# Designing a minibinder against ribosome-binding factor A

The target was ribosome-binding factor A from Chloroflexota.

Target sequence: MNRRMDRVNMLVRQEISRILAVEMNDPRLSSLISITEVRTSRDLRSAKVYFSVFGDQDAKQDAQAALESAGGYIHRTMKRNLKLKFAPFLSFQLDESIEQGADMLDLIGRNPPRDLHDEAL

Starting binder sequence: DERIKKKARKNYKKLIKAARIVRNTKDRKRKRRLAKLAFNFLETLIFAFPDVEDKKLLKILKLLQ

Predicted structure:
Amino acid sequence: MNRRMDRVNMLVRQEISRILAVEMNDPRLSSLISITEVRTSRDLRSAKVYFSVFGDQDAKQDAQAALESAGGYIHRTMKRNLKLKFAPFLSFQLDESIEQGADMLDLIGRNPPRDLHDEAL
Amino acid sequence: DERIKKKARKNYKKLIKAARIVRNTKDRKRKRRLAKLAFNFLETLIFAFPDVEDKKLLKILKLLQ
Repeated sequence: MNRRMDRVNMLVRQEISRILAVEMNDPRLSSLISITEVRTSRDLRSAKVYFSVFGDQDAKQDAQAALESAGGYIHRTMKRNLKLKFAPFLSFQLDESIEQGADMLDLIGRNPPRDLHDEAL
Repeated sequence: DERIKKKARKNYKKLIKAARIVRNTKDRKRKRRLAKLAFNFLETLIFAFPDVEDKKLLKILKLLQ
């Protein structure tokens, strides 16, 4: 409900997305990585950064490791570019809710078992 | 700048590869999941590279439909 915090979360999300796309050359970031949500604490000291990865579990592990390793660089670059006196420290959390949501919607749309007498190859 | 254009091209190529995987995915559940992930990355490209050509964006959108 706090418009100011929603604005902060959007600015942080956009800037981290830009840093990943433009300013980083880490080979562990070779997969498509999307920042899906930012939750900044009320005291502005920390932010959880949720990300999704187009790839398998190895790509997800690589992305997590690269983001964690680069966390300080991302923090400093974001603070500089947004001209913040105080920038939240970042923690990165893999977000698989898009995949889970798609699975749930598909399950709701399909009721009957489809393989009762299907012998197709 | 040339550096920014090279980065945009690299990211566009990644997205095109992902979109082709989505188009070629036969399982409906998996296709929807992969498509949503690819759309999220497209949003990132739009924010990071606002000068990306409209025809490239349309190509990605057509592949994801």

Every structure and binding outcome here came from computational prediction, not from measurement.

## The binder's helices

The first variant carried R32V, in helix 2 of the binder. Basically, it left predicted binding where it was. Neither version could be placed on the target with confidence, so no contacts were available to interpret. The starting design remained the parent sequence, the one on which the next variant was built.

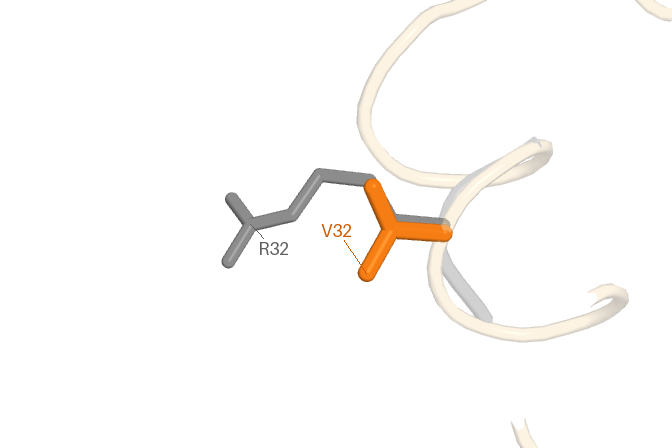
R32V, with the old binder laid onto the new pose, the old side chain gray and the new one orange; target residues, blue in the close-ups, are too distant to appear here. Dashes in these pictures mark polar contacts in a single prediction; the description keeps to bonds found in a majority of the models.

The variant combining V22M in helix 1 with E43W in helix 2 lost predicted affinity. Both mutations introduced larger, hydrophobic side chains, but the binding mode stayed uncertain and the loss had no structural explanation. Neither was kept.

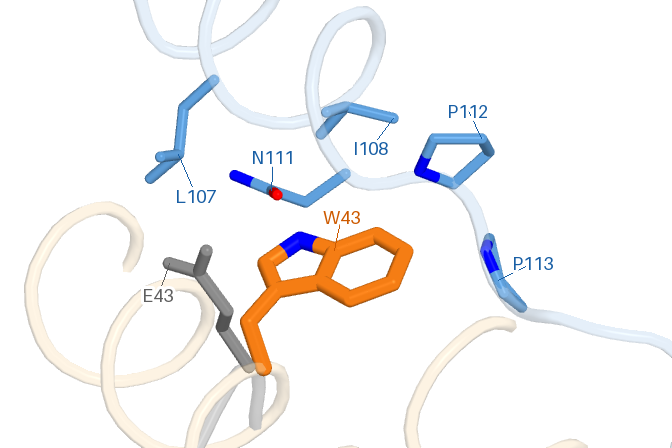
E43W, with the old binder laid onto the new pose, near target L107, I108, N111, P112 and P113.

Judged against the parent sequence, the R33K variant's modelled hold was neither firmer nor looser. This helix 2 mutation exchanged one long, positive side chain for another and still gave no reliable placement. It was dropped.

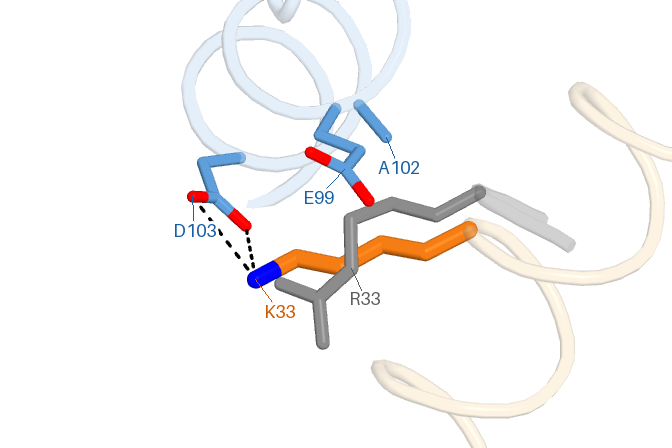
R33K beside target E99, A102 and D103.

At the same position, R33I pushed predicted binding upward. The binder now took a defined pose, with I33 resting against target I98, E99 and A102. Since lysine had made no difference, the likely advantage was a compact hydrophobic side chain, suited to two nonpolar residues and the carbon stem of a glutamate. R33I entered the parent sequence.

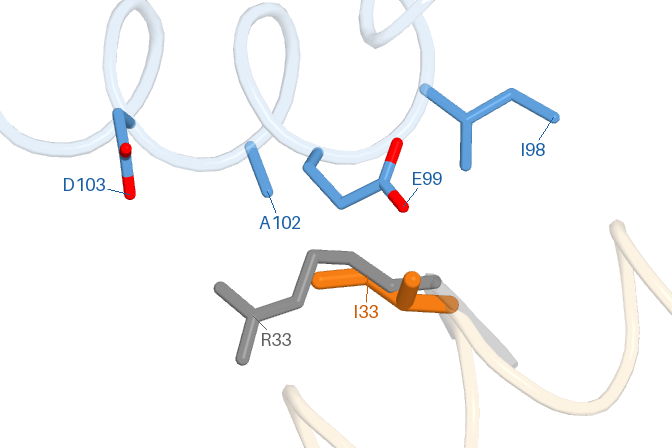
R33I among target I98, E99, A102 and D103.

## The target's Q14–V22 helix and the strand around S34

The F47N variant, altered late in helix 2, kept about the same predicted affinity. Binder F47 had only grazed target Q14, and the smaller, polar asparagine made no lasting contact. The ring apparently contributed little, and the parent sequence stayed unchanged.

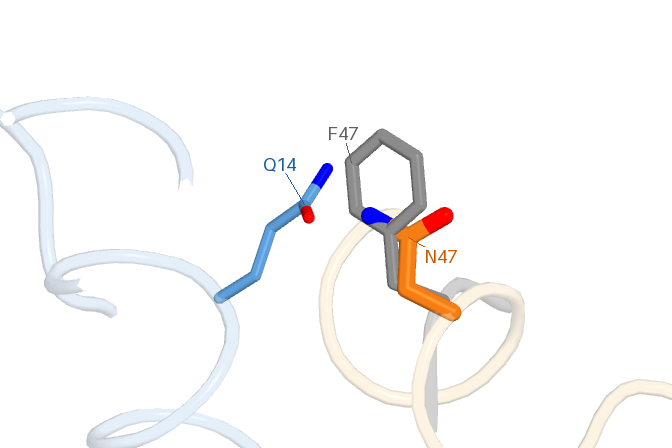
F47N near target Q14.

With K7Q in helix 1 and F41Y in helix 2, the computed hold was about as firm as that of the parent sequence. Binder position 7 traded a hydrogen bond to target N25 for packing against target V22. Y41, like the phenylalanine, lay against target L32 and I33 and hydrogen-bonded through its backbone to S34, so the added hydroxyl brought no evident benefit. Binder L37 also lost contact with target I98. Neither mutation was retained.

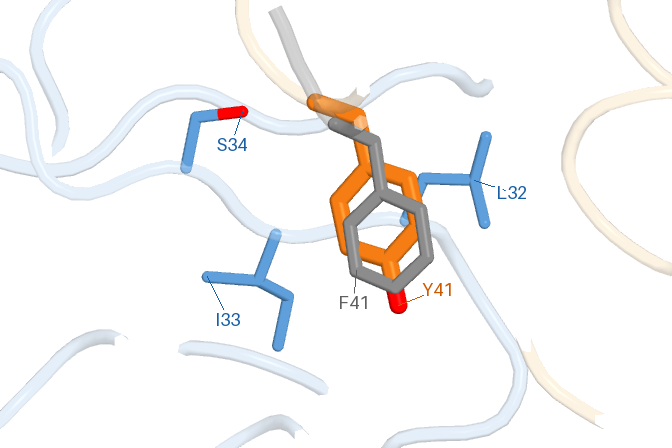
F41Y beside target L32, I33 and S34.

A48V, at the end of helix 2, drove predicted binding sharply upward. Alanine had touched target R18, whereas valine reached both S17 and R18. Its two extra carbons probably filled space against the target helix, where the stem of an arginine can offer a nonpolar surface. Elsewhere, binder K29 gained contact with target D106, and binder T44 lost contact with target S17. A48V was carried forward.

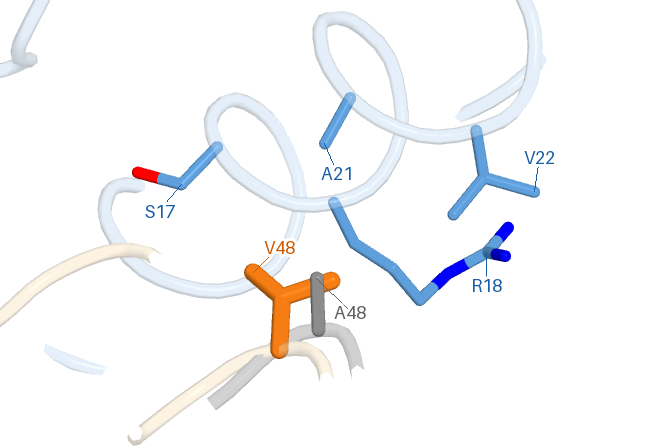
A48V with target S17, R18, A21 and V22.

## The surface around target I98

The variant pairing N11Q in helix 1 with the reversion I33R lost a great deal of predicted affinity. Binder N11 had hydrogen-bonded to the backbone of target A21, while the longer glutamine merely leaned on that residue. R33 kept contact with target E99 and formed a salt bridge to D103, but gave up A102. Binder F41 also lost its backbone hydrogen bond to target S34.

New contacts from binder K14, L37 and N40 did not compensate, and the pair was discarded. An exposed salt bridge may have been a poor trade for hydrophobic packing, consistent with the earlier R33I result, although N11Q could have shared the blame.

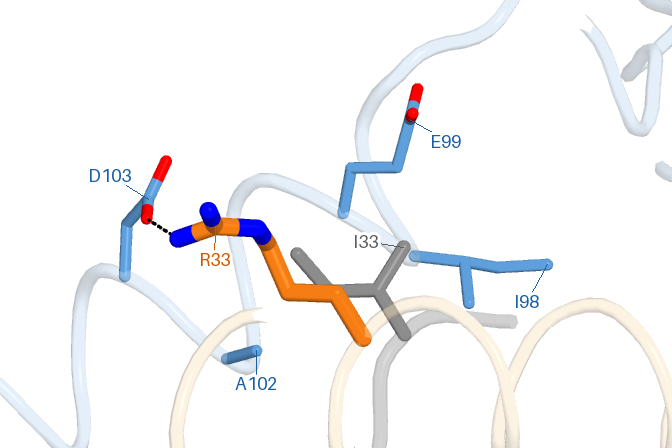
I33R among target I98, E99, A102 and D103.

Compared with the parent sequence, the K36A variant had a looser modelled hold. This helix 2 lysine had lain against target I98, which alanine scarcely reached, and the bond from the binder's F41 backbone to target S34 disappeared again. Lysine has a long hydrocarbon chain beneath its charge, and that chain plausibly helped cover I98. K36 stayed.

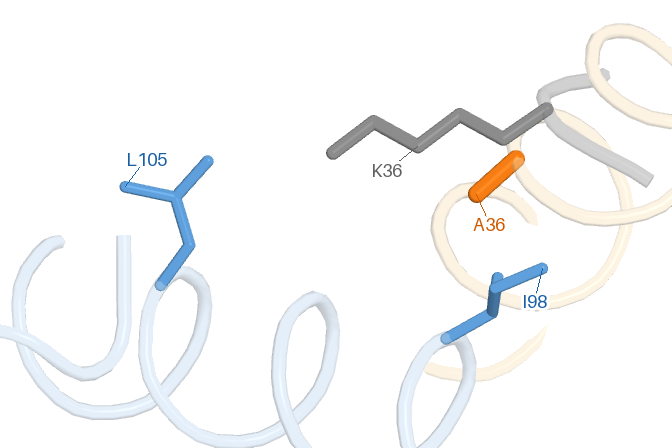
K36A near target I98 and L105.

Together, the helix 2 mutations N40L and F47M raised predicted binding. Binder N40 had brushed target S34, T36, S52 and I98, whereas leucine settled against S34. Flexible M47 likewise made fuller contact with target Q14 than the rigid ring had. Closer packing at either site could have explained the gain, and both mutations joined the parent sequence.

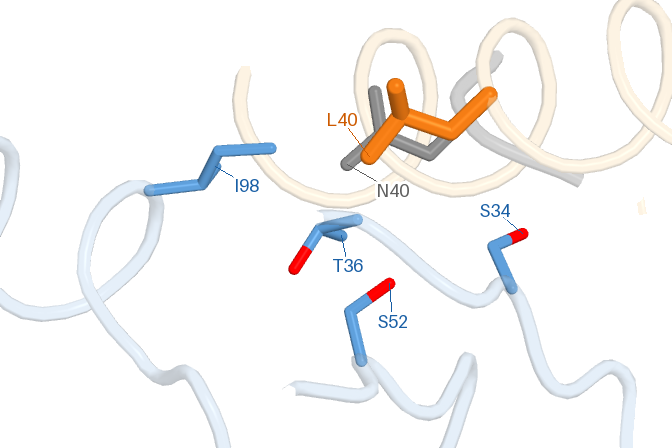
N40L with target S34, T36, S52 and I98.

## The target's loop residues L32 and F54

The variant with L34K and F41A, both in helix 2, gained predicted affinity. Binder K34 met target F54 as leucine had, presumably through its hydrocarbon stem. A41 no longer reached target I33 but kept the contact with L32 and the backbone hydrogen bond to S34, which needed no large side chain.

Binder L37 picked up target E99, while binder R3 lost a salt bridge to target E23 and binder N11 lost its bond to the target's A21 backbone. These contacts did not readily explain the improvement. Both mutations were kept.

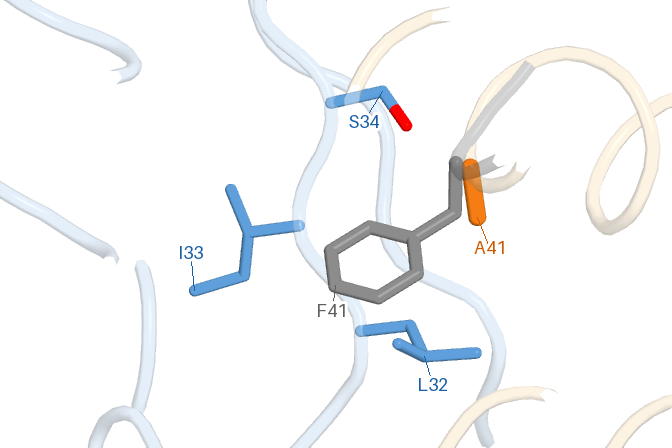
F41A beside target L32, I33 and S34.

Judged against this parent sequence, the variant with A18M in helix 1 and K34Y in helix 2 had a far looser predicted hold. Both new side chains touched target F54, and M18 also reached target L32. However, binder V22 lost F54, and binder A41 lost both its L32 contact and its backbone bond to target S34. Two bulkier residues around one ring may have crowded out their neighbours. The pair was rejected.

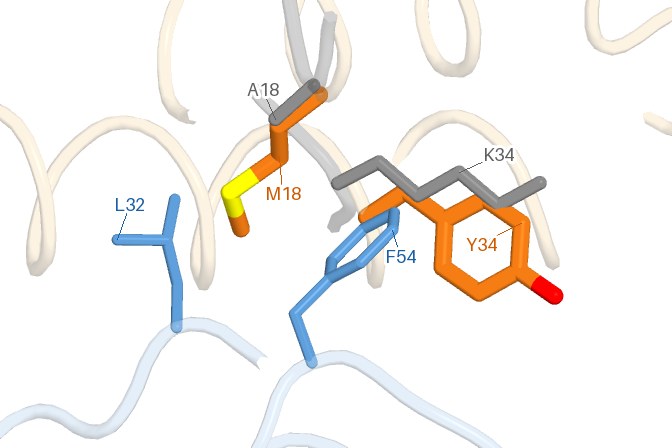
A18M and K34Y around target L32 and F54.

L37H and M47H, both in helix 2, sent predicted binding steeply downward. Binder L37 had nestled against target F54, I98 and E99. Histidine kept F54 and I98, added V53 and hydrogen-bonded to E99, while H47 only skimmed target Q14. Binder N11 and K14 also gained bonds to the target backbone at A21 and L29, respectively. Placing a polar ring among hydrophobic residues may have cost more than these bonds returned, though its effect could not be separated from that of M47H. Neither was adopted.

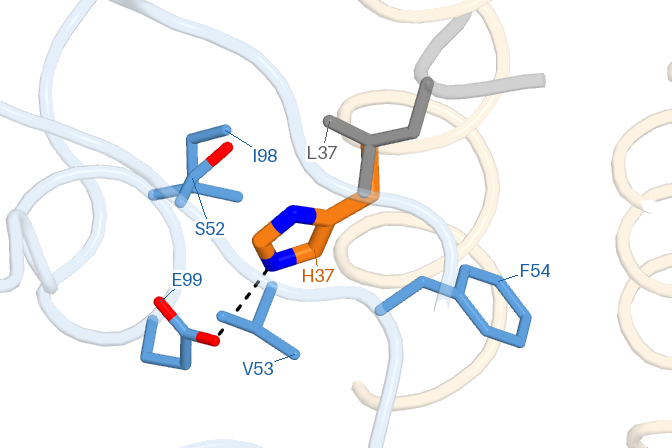
L37H among target S52, V53, F54, I98 and E99.

## Binder position 11, the end of helix 2 and the adjoining loop

The variant carrying N11E and M47R lost computed affinity. Binder N11 had lightly touched target A21 and L32, and glutamate sat against A21. R47 made only glancing contact with target Q14, and binder K14 switched its hydrogen bond from the backbone of target S30 to that of L29. Poorer packing at Q14 or a charge beside nonpolar A21 might have been responsible. The parent sequence stood.

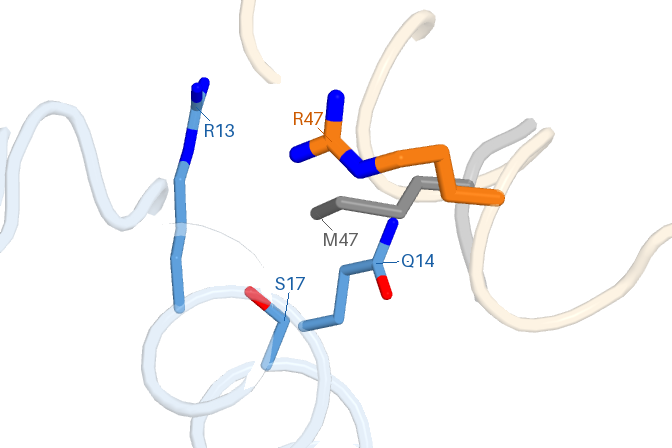
M47R near target R13, Q14 and S17.

Relative to the parent sequence, the variant with N11Y and the loop mutation V52Q had a firmer predicted hold. Y11 lay against target L32, where asparagine had made only marginal contact, and an aromatic face is well suited to covering a leucine. Binder position 52 had no persistent target contact before or after. Tyrosine was therefore the more obvious explanation, but it was never tested alone. Both mutations were carried forward.

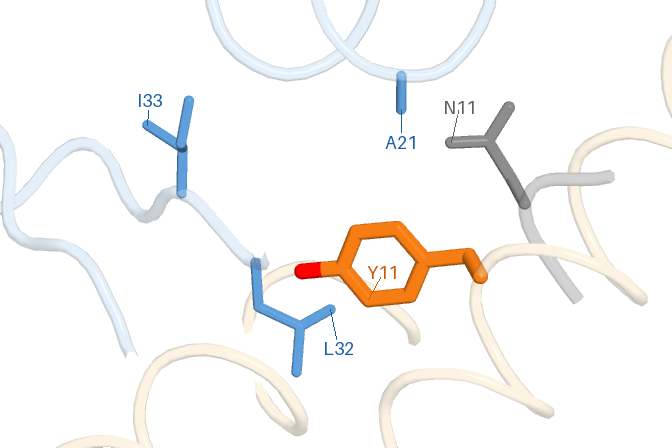
N11Y with target A21, L32 and I33.

I46L in helix 2, together with E53V in the loop, pushed predicted binding downward. Neither position engaged the target steadily in either version, so the contacts did not explain the loss. An effect on the binder's own fold was possible. Both mutations were dropped.

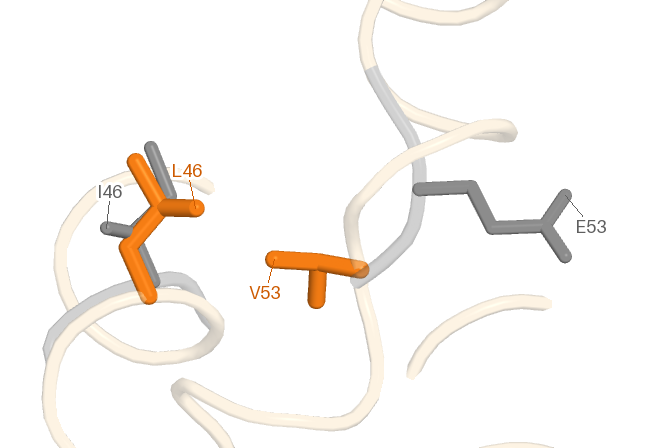
E53V and I46L, with no target residue close enough to be drawn.

## What the target wanted from a binder

The best design carried N11Y, R33I, L34K, N40L, F41A, F47M, A48V and V52Q. It had a confidently modelled interface and was predicted to bind far better than the starting design.

Final sequence: DERIKKKARKYYKKLIKAARIVRNTKDRKRKRIKAKLAFLALETLIMVFPDQEDKKLLKILKLLQ

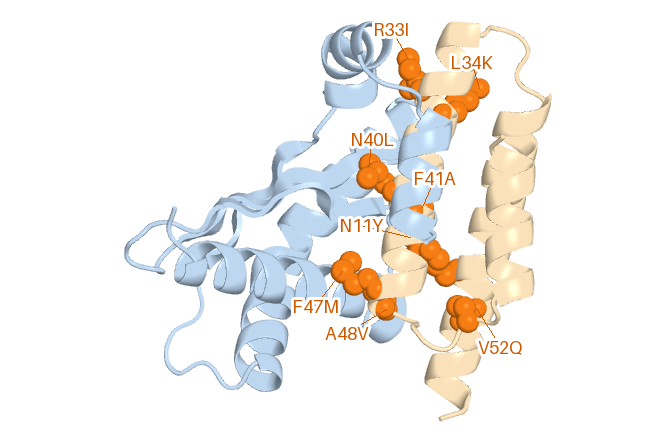
The final complex, with the target pale blue, the binder pale orange and the side chains that differ from the start shown as orange spheres.

The predictions favored compact hydrophobic side chains at two separate sites on binder helix 2: I33 by target E99, and V48 against target S17 and R18. Each was supported by a single mutation, as was the preference for long K36 over alanine beside target I98. Binder L37 and L40 completed the nonpolar cover of I98.

Target F54 was surrounded by small or aliphatic binder residues, namely A18, I21, V22 and A38, together with K34. Target L32 was met by aromatic Y11 and by K14, L15 and small A41. Along the target helix, binder M47 covered Q14 and binder F49 covered A21 and V22. The preferences at binder positions 11, 34, 40, 41 and 47 were less certain, because their gains came from paired mutations.

Hydrogen bonds supplemented this packing. The backbones of binder L40 and A41 bonded to target S34, and every variant that lost the bond from position 41 was predicted to bind less well. Binder R3 and K14 bonded to the target backbone at V22 and S30, and binder K7 to target N25.

The predictions argued against a positive charge at binder position 33 and against trimming position 36 to alanine. More tentatively, they disfavored added bulk at both 18 and 34, and a polar ring at 37. Overall, they favored snug nonpolar packing that preserved the bond to target S34, and an extra salt bridge or hydrogen bond did not guarantee a gain.